# Mutating a minibinder against a clostridial four-helix bundle protein

The starting design was a 93-residue helical minibinder whose second, third and fourth helices lay against its target, a four-helix bundle protein from Clostridia. All structures and binding effects here are computed estimates, and none was measured.

Target: MPKNYLIIYSEQLATDIALLCQNIKAPSNSIFQIQKSSSSVYANIREANYGQSKADMLSKFEIALKECSETEGWLQLLFNTNAIDEDTYKKHRNLCGRIRRMLISSCKTLKKDLIFN

Starting binder: EEEEEEEEEEIEEMFKEIEELFSKLHEFGKAGKRGSEEYLKYAIELLDLLTELMWSSDDMSDDQQKFLEKAWDFLDEVFDDFDDDEFEELLEK

In silico complex, binder last:
Amino acid sequence: MPKNYLIIYSEQLATDIALLCQNIKAPSNSIFQIQKSSSSVYANIREANYGQSKADMLSKFEIALKECSETEGWLQLLFNTNAIDEDTYKKHRNLCGRIRRMLISSCKTLKKDLIFN
Amino acid sequence: EEEEEEEEEEIEEMFKEIEELFSKLHEFGKAGKRGSEEYLKYAIELLDLLTELMWSSDDMSDDQQKFLEKAWDFLDEVFDDFDDDEFEELLEK
């Protein structure tokens, strides 16, 4: 059985953000946007895994990468507005950052493979 | 069956290499060499191996999974202070 840790961690991020949003008081736009961006990270990583080419996979990973950055931005806003405490902020940012760095590394490898094919 | 045995040996060899890198990085940290070019180069090598393991294996023991999580926790702290442009520059080396 394939154990794709990008899928595992991104599913965990989306799940953690959904649960967080159920338990905090914050502007409705912030809640909507962070759930949208974190869900998009997971959705795009899953789509990349079912893609028919390395070029398609790279395209999906680049979208997921942008959505990771957006998720980190919304986490920072929630922290700066006191909707979440520092420990909560760091927990979710760390997981998001891990996914982001995995995506950057994977994109570099995919770009290399596409150039040398 | 032979393919499965070869894959298991390759995975264990990757974990051994990861353990060596993690140990070396720990020694650099104790020596106060965090952030040096050599330290960061080893951190990137560890990242590449962990990412490669993500694609290469679907069977891991509980001990292996715990070790991987510790290695990722370590790398999260190493790279926390780098923005994406800085991180991409590290990867090009």

The binder's Trp72 rested on target Tyr9, Arg98 and Met102, while its Glu69, Asp73, Asp76, Asp80 and Asp84 paired with target arginines. Binder Phe79, Phe87 and Leu91 covered a strip formed by target Arg101, Ile104 and Lys108. Each candidate was made from the best design so far, called the parent.

## His48, Ile79 and Lys91

Histidine in place of Asp48, isoleucine in place of Phe79 and lysine in place of Leu91 gave a far poorer predicted binder. No reliable pose emerged. Possibly Lys91 was repelled by target Lys108, against which the leucine had nestled.

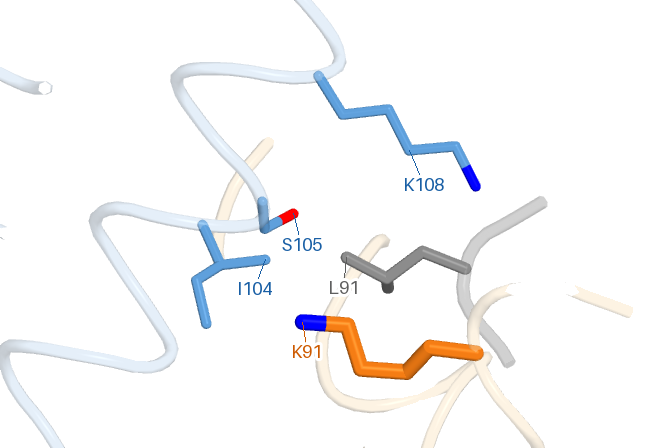
Lysine (orange) in place of Leu91 (gray), with target Ile104, Ser105 and Lys108 in blue. Each close-up shows one of several predicted models, with close polar atoms joined by dashes; the description keeps to bonds found in a majority of the models.

## Gln51, Gln76 and Trp84

The candidate with glutamine in place of both Thr51 and Asp76, and tryptophan in place of Asp84, showed much poorer modelled binding. Gln76 hydrogen-bonded to target Arg98, but the two aspartates' salt bridges to target Arg98, Arg100 and Arg101 were gone. Trp84 settled on target Glu72, Arg93 and Gly97, and the binder shifted, suggesting that the acids had helped position it.

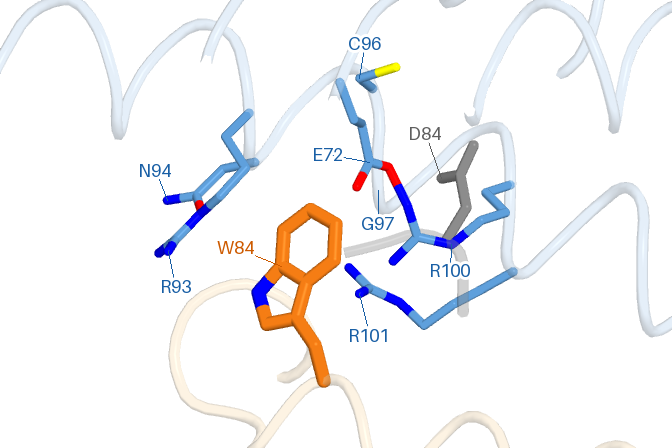
Tryptophan in place of Asp84 near target Glu72, Arg93, Gly97 and Arg100, with the old binder overlaid on the new pose.

## Asn91

Asparagine in place of Leu91 improved predicted binding. Leucine had leaned on target Ile104 and Lys108, with a backbone hydrogen bond to the lysine. Asparagine bonded to that lysine through its side chain, which probably suited this charged spot better. Binder Thr51 and Trp55 also met target Ser106, although binder Glu69 lost its salt bridge. This became the parent.

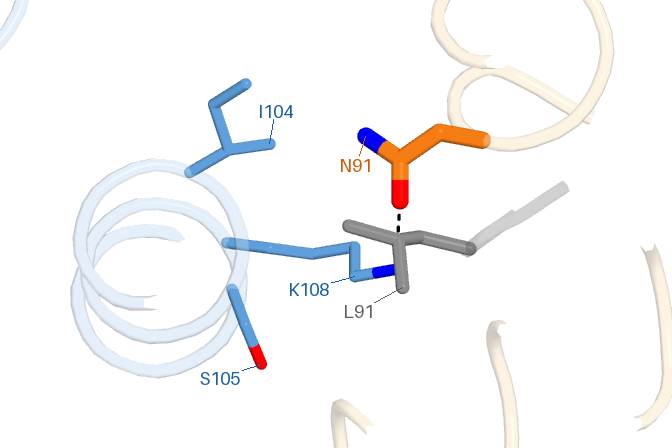
Asparagine in place of Leu91, beside target Ile104, Ser105 and Lys108.

## Ile79, Phe84 and Tyr87

With isoleucine in place of Phe79, phenylalanine in place of Asp84 and tyrosine in place of Phe87, the binder was predicted to hold much less tightly. All three still touched the target, but position 84 lost its salt bridge to target Arg100, and position 87 left target Arg101. The new hydrophobic contacts apparently could not compensate.

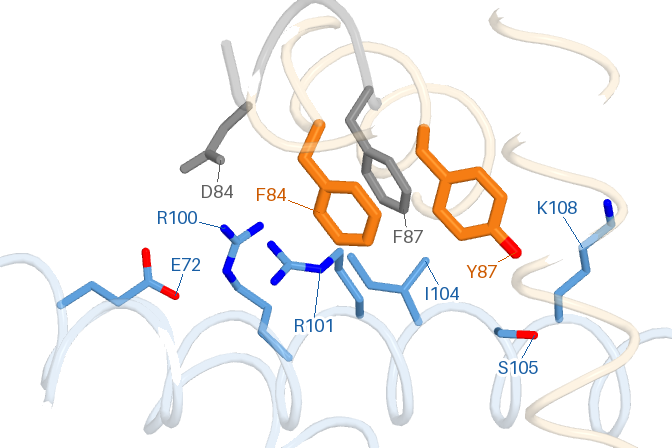
Phenylalanine in place of Asp84 and tyrosine in place of Phe87, near target Arg100, Arg101 and Ile104.

## Gln48 and His58

Glutamine in place of Asp48 and histidine in place of Asp58 made a poorer predicted binder. Gln48 kept the hydrogen bond to target Ser105 and added one to target Thr109, but gave up a salt bridge to target Lys108. That lost pairing seemed the likelier cause, since position 58 only grazed the target.

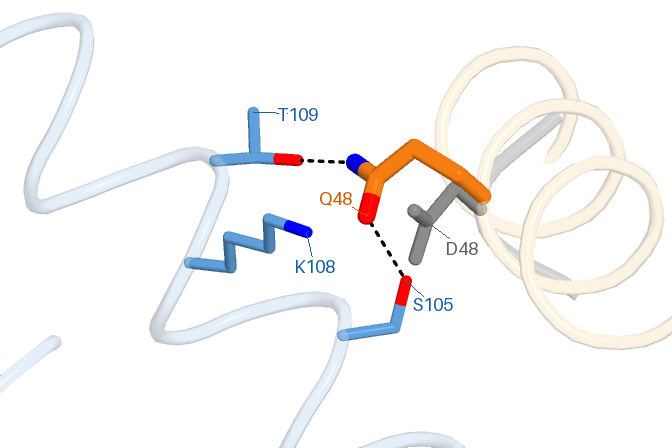
Glutamine in place of Asp48, with target Ser105, Lys108 and Thr109.

## Ala44

The candidate with alanine in place of Ile44 showed poorer computed binding. Isoleucine had only brushed target Lys108, yet without it binder Thr51 and Asn91 lost hydrogen bonds to target Ser105 and Lys108. Its bulk may have supported those neighbors.

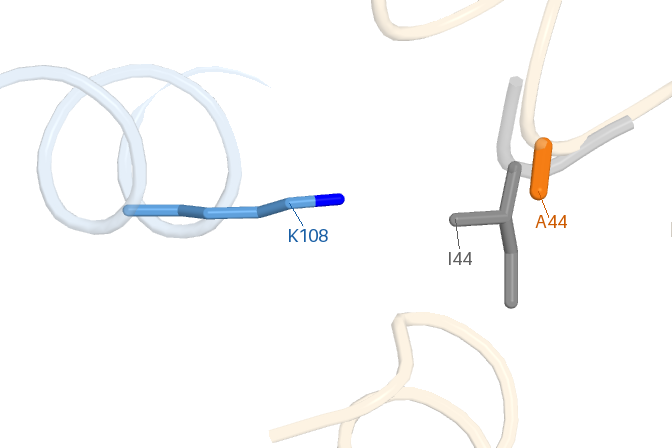
Alanine in place of Ile44, near target Lys108.

## Arg44, Glu73 and Glu84

Arginine in place of Ile44, with glutamate in place of both Asp73 and Asp84, weakened predicted binding. Glu84 paired with target Arg100 and Arg101, but Glu73 lost the bridge to target Arg98, and Arg44 put a positive charge beside target Lys108. Those costs presumably outweighed the gain.

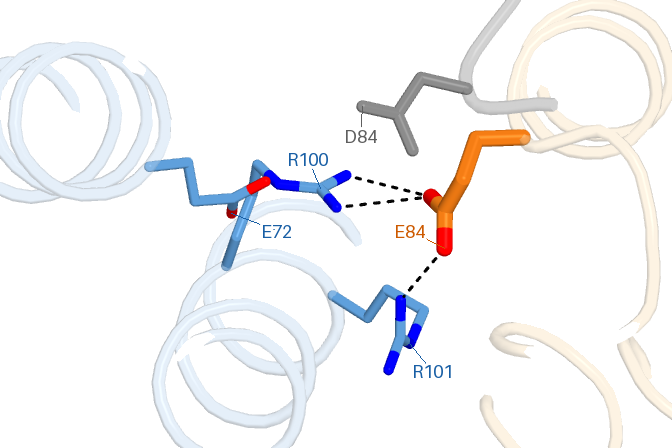
Glutamate in place of Asp84, with target Glu72, Arg100 and Arg101.

## Glu58

With glutamate in place of Asp58, the binder was expected to hold about as tightly. Either acid merely skimmed target Pro2 from a loop, and the parent was kept.

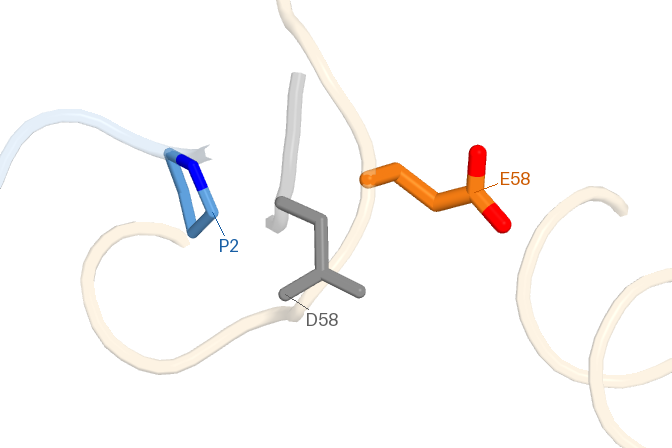
Glutamate in place of Asp58, near target Pro2.

## Met57 and Val87

Methionine in place of Ser57 and valine in place of Phe87 gave a poorer modelled binder. Position 57 made no lasting contact either way. Phe87 had spanned target Arg101 and Ile104, whereas valine hardly reached the arginine and was probably too small.

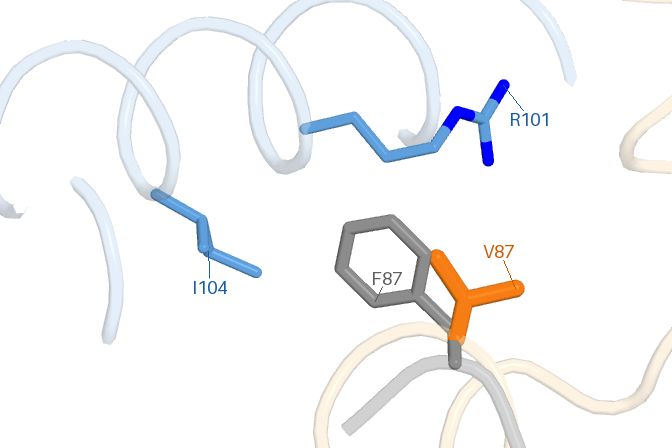
Valine in place of Phe87, beside target Arg101 and Ile104.

## Phe48 and Gln76

The candidate with phenylalanine in place of Asp48 and glutamine in place of Asp76 showed poorer predicted binding. Both stayed in contact, but neutral side chains could not keep the salt bridges to target Lys108, Arg98 and Arg101. Binder Asp73 and Asp80 lost theirs too.

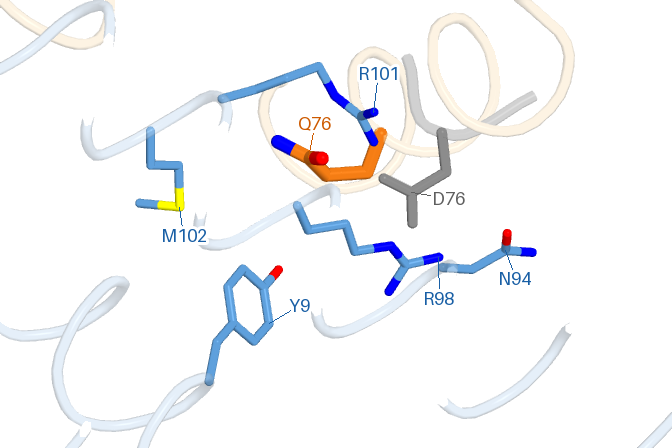
Glutamine in place of Asp76, with target Asn94, Arg98 and Arg101.

## Val65, Met69 and Gln91

Valine in place of Gln65, methionine in place of Glu69 and glutamine in place of Asn91 weakened computed binding. Position 65 left target Lys3, while position 69 stayed on target Tyr5. The longer Gln91 lay on target Ile104 and reverted to a backbone hydrogen bond with target Lys108, perhaps undoing asparagine's benefit.

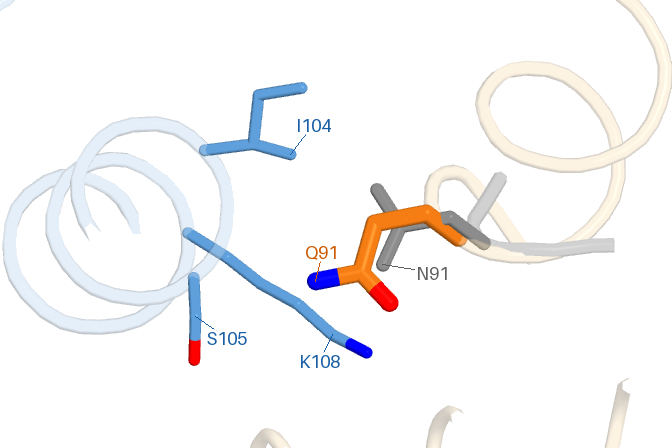
Glutamine in place of Asn91, beside target Ile104, Ser105 and Lys108.

## Asn47, Val68 and Glu84

With asparagine in place of Leu47, valine in place of Leu68 and glutamate in place of Asp84, the binder was predicted to hold more tightly. Asn47 traded leucine's packing for a hydrogen bond to the backbone of target Arg101, and Val68 newly met target Tyr5.

Asp84 had bridged to target Arg100 while sitting near the like charge of target Glu72. Glutamate instead lay along that arginine and hydrogen-bonded to target Ser69. It had also appeared in a losing candidate, and no mutation could be credited alone. All three were carried forward.

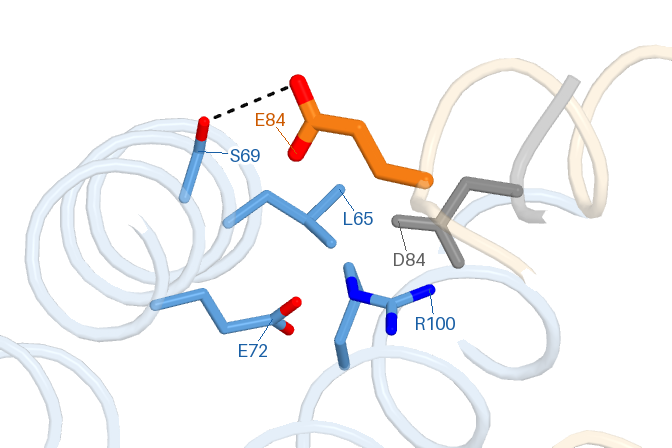
Glutamate in place of Asp84, with target Leu65, Ser69, Glu72 and Arg100.

## Phe72 and Glu80

Phenylalanine in place of Trp72 and glutamate in place of Asp80 made a better predicted binder. The smaller ring still sat on target Tyr9, Arg98 and Met102. The longer acid kept target Arg93 and also reached target Lys90, a plausible gain, though neither mutation was tried separately. Both joined the parent.

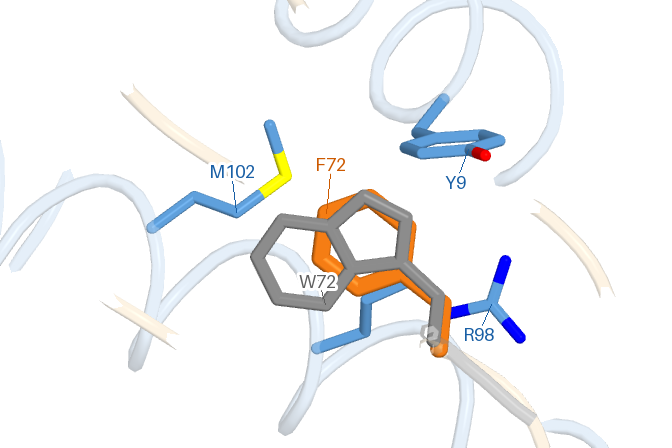
Phenylalanine in place of Trp72, against target Tyr9, Arg98 and Met102.

## Glu34, Glu58 and Glu63

The candidate with glutamate in place of Arg34, Asp58 and Asp63 showed essentially unchanged modelled binding. None of these positions had engaged the target steadily, and Glu58 only flicked past target Pro2 and Lys3. The parent stayed.

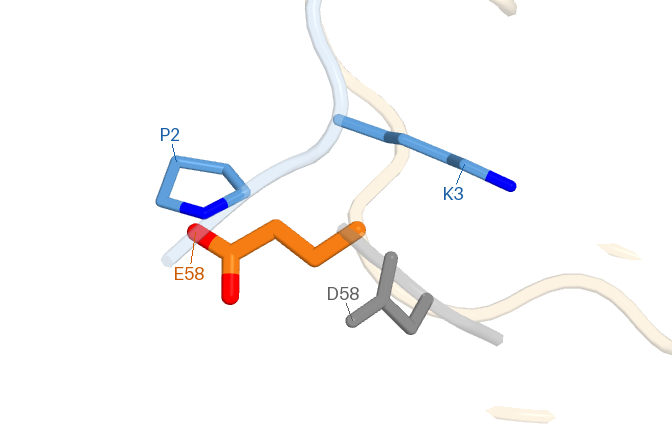
Glutamate in place of Asp58, near target Pro2 and Lys3.

## Ile40, Gly54 and Ala57

Isoleucine in place of Leu40, glycine in place of Met54 and alanine in place of Ser57 had no clear effect on predicted binding. Position 40 remained off the interface. Gly54 exchanged methionine's glancing contacts for a main-chain hydrogen bond with target Tyr5, and Ala57 met target Asn4 and Tyr5. Binder Glu88 leaving target Ile104 may have offset this. The mutations were not kept.

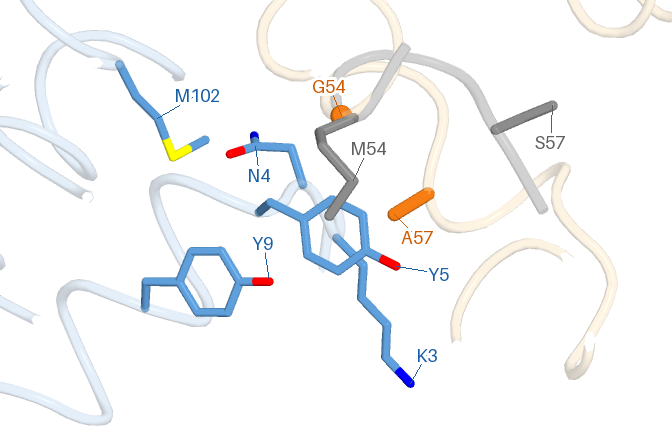
Glycine in place of Met54 and alanine in place of Ser57, near target Lys3, Asn4 and Tyr5.

## Phe75, Glu79 and Arg87

With phenylalanine in place of Leu75, glutamate in place of Phe79 and arginine in place of Phe87, the binder was expected to hold far less tightly. Phe75 pressed on target Arg101, and Glu79 paired with target Arg100 and Arg101. However, position 87 lost its hold on target Arg101 and Ile104, and the pose moved. Extra salt bridges seemingly could not replace the original rings.

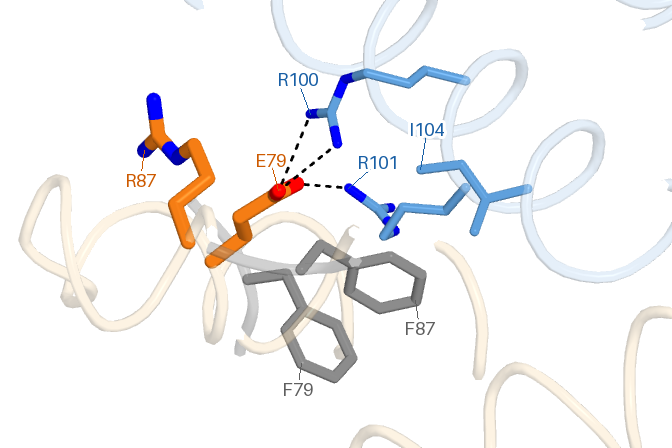
Glutamate in place of Phe79 and arginine in place of Phe87, with target Arg100, Arg101 and Ile104.

## Ala56, Met76 and Asp91

Alanine in place of Ser56, methionine in place of Asp76 and aspartate in place of Asn91 gave a far poorer predicted binder. Position 56 stayed out of contact, and Asp91 gained a salt bridge to target Lys108. Met76 preserved the packing but forfeited the bridges to target Arg98 and Arg101, and binder Glu69 lost its bonds to target Tyr9 and Arg98. Disrupting this charged cluster probably dominated.

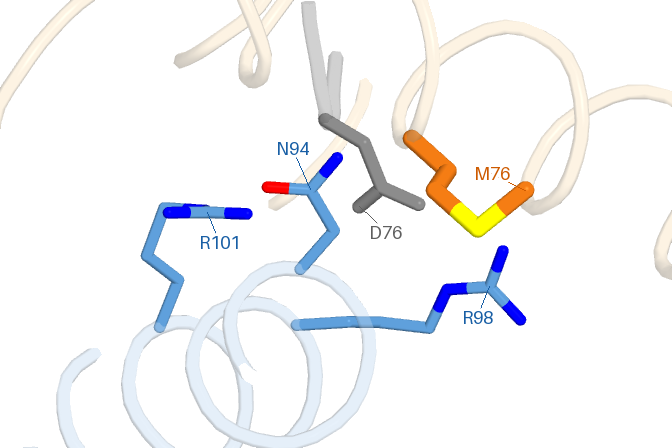
Methionine in place of Asp76, with target Asn94, Arg98 and Arg101.

## The final design and what the predictions favored

The best design carried Asn47, Val68, Phe72, Glu80, Glu84 and Asn91. It was predicted to bind far better than the start, with a confidently modelled interface.

Final binder: EEEEEEEEEEIEEMFKEIEELFSKLHEFGKAGKRGSEEYLKYAIELNDLLTELMWSSDDMSDDQQKFVEKAFDFLDEVFEDFDEDEFEELNEK

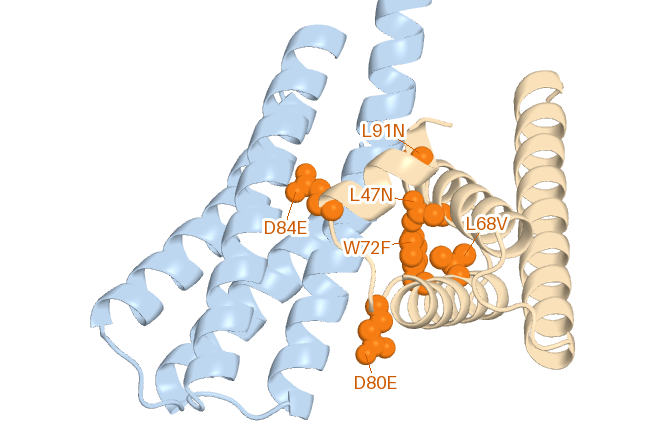
The final complex, with the target pale blue, the binder pale orange and the mutated side chains as orange spheres.

The predictions favored acids facing the target's basic helix: binder Glu69, Asp73 and Asp76 around target Arg98 and Arg101, binder Glu80 at target Lys90 and Arg93, and binder Asp48 at target Lys108. Between them they favored aromatic packing, with binder Phe72 on target Tyr9, Arg98 and Met102, and binder Phe79 and Phe87 over target Arg101 and Ile104. Binder Asn47, Glu84 and Asn91 supplied hydrogen bonds, though only Asn91 was shown to help on its own.

They argued against neutralizing binder Asp48 or Asp76 and against replacing its Phe79 or Phe87, although those mutations always came with others. Trimming binder Ile44 and placing positive charge near target Lys108 also fared poorly, while extra contacts with the target's N-terminus brought no predicted gain.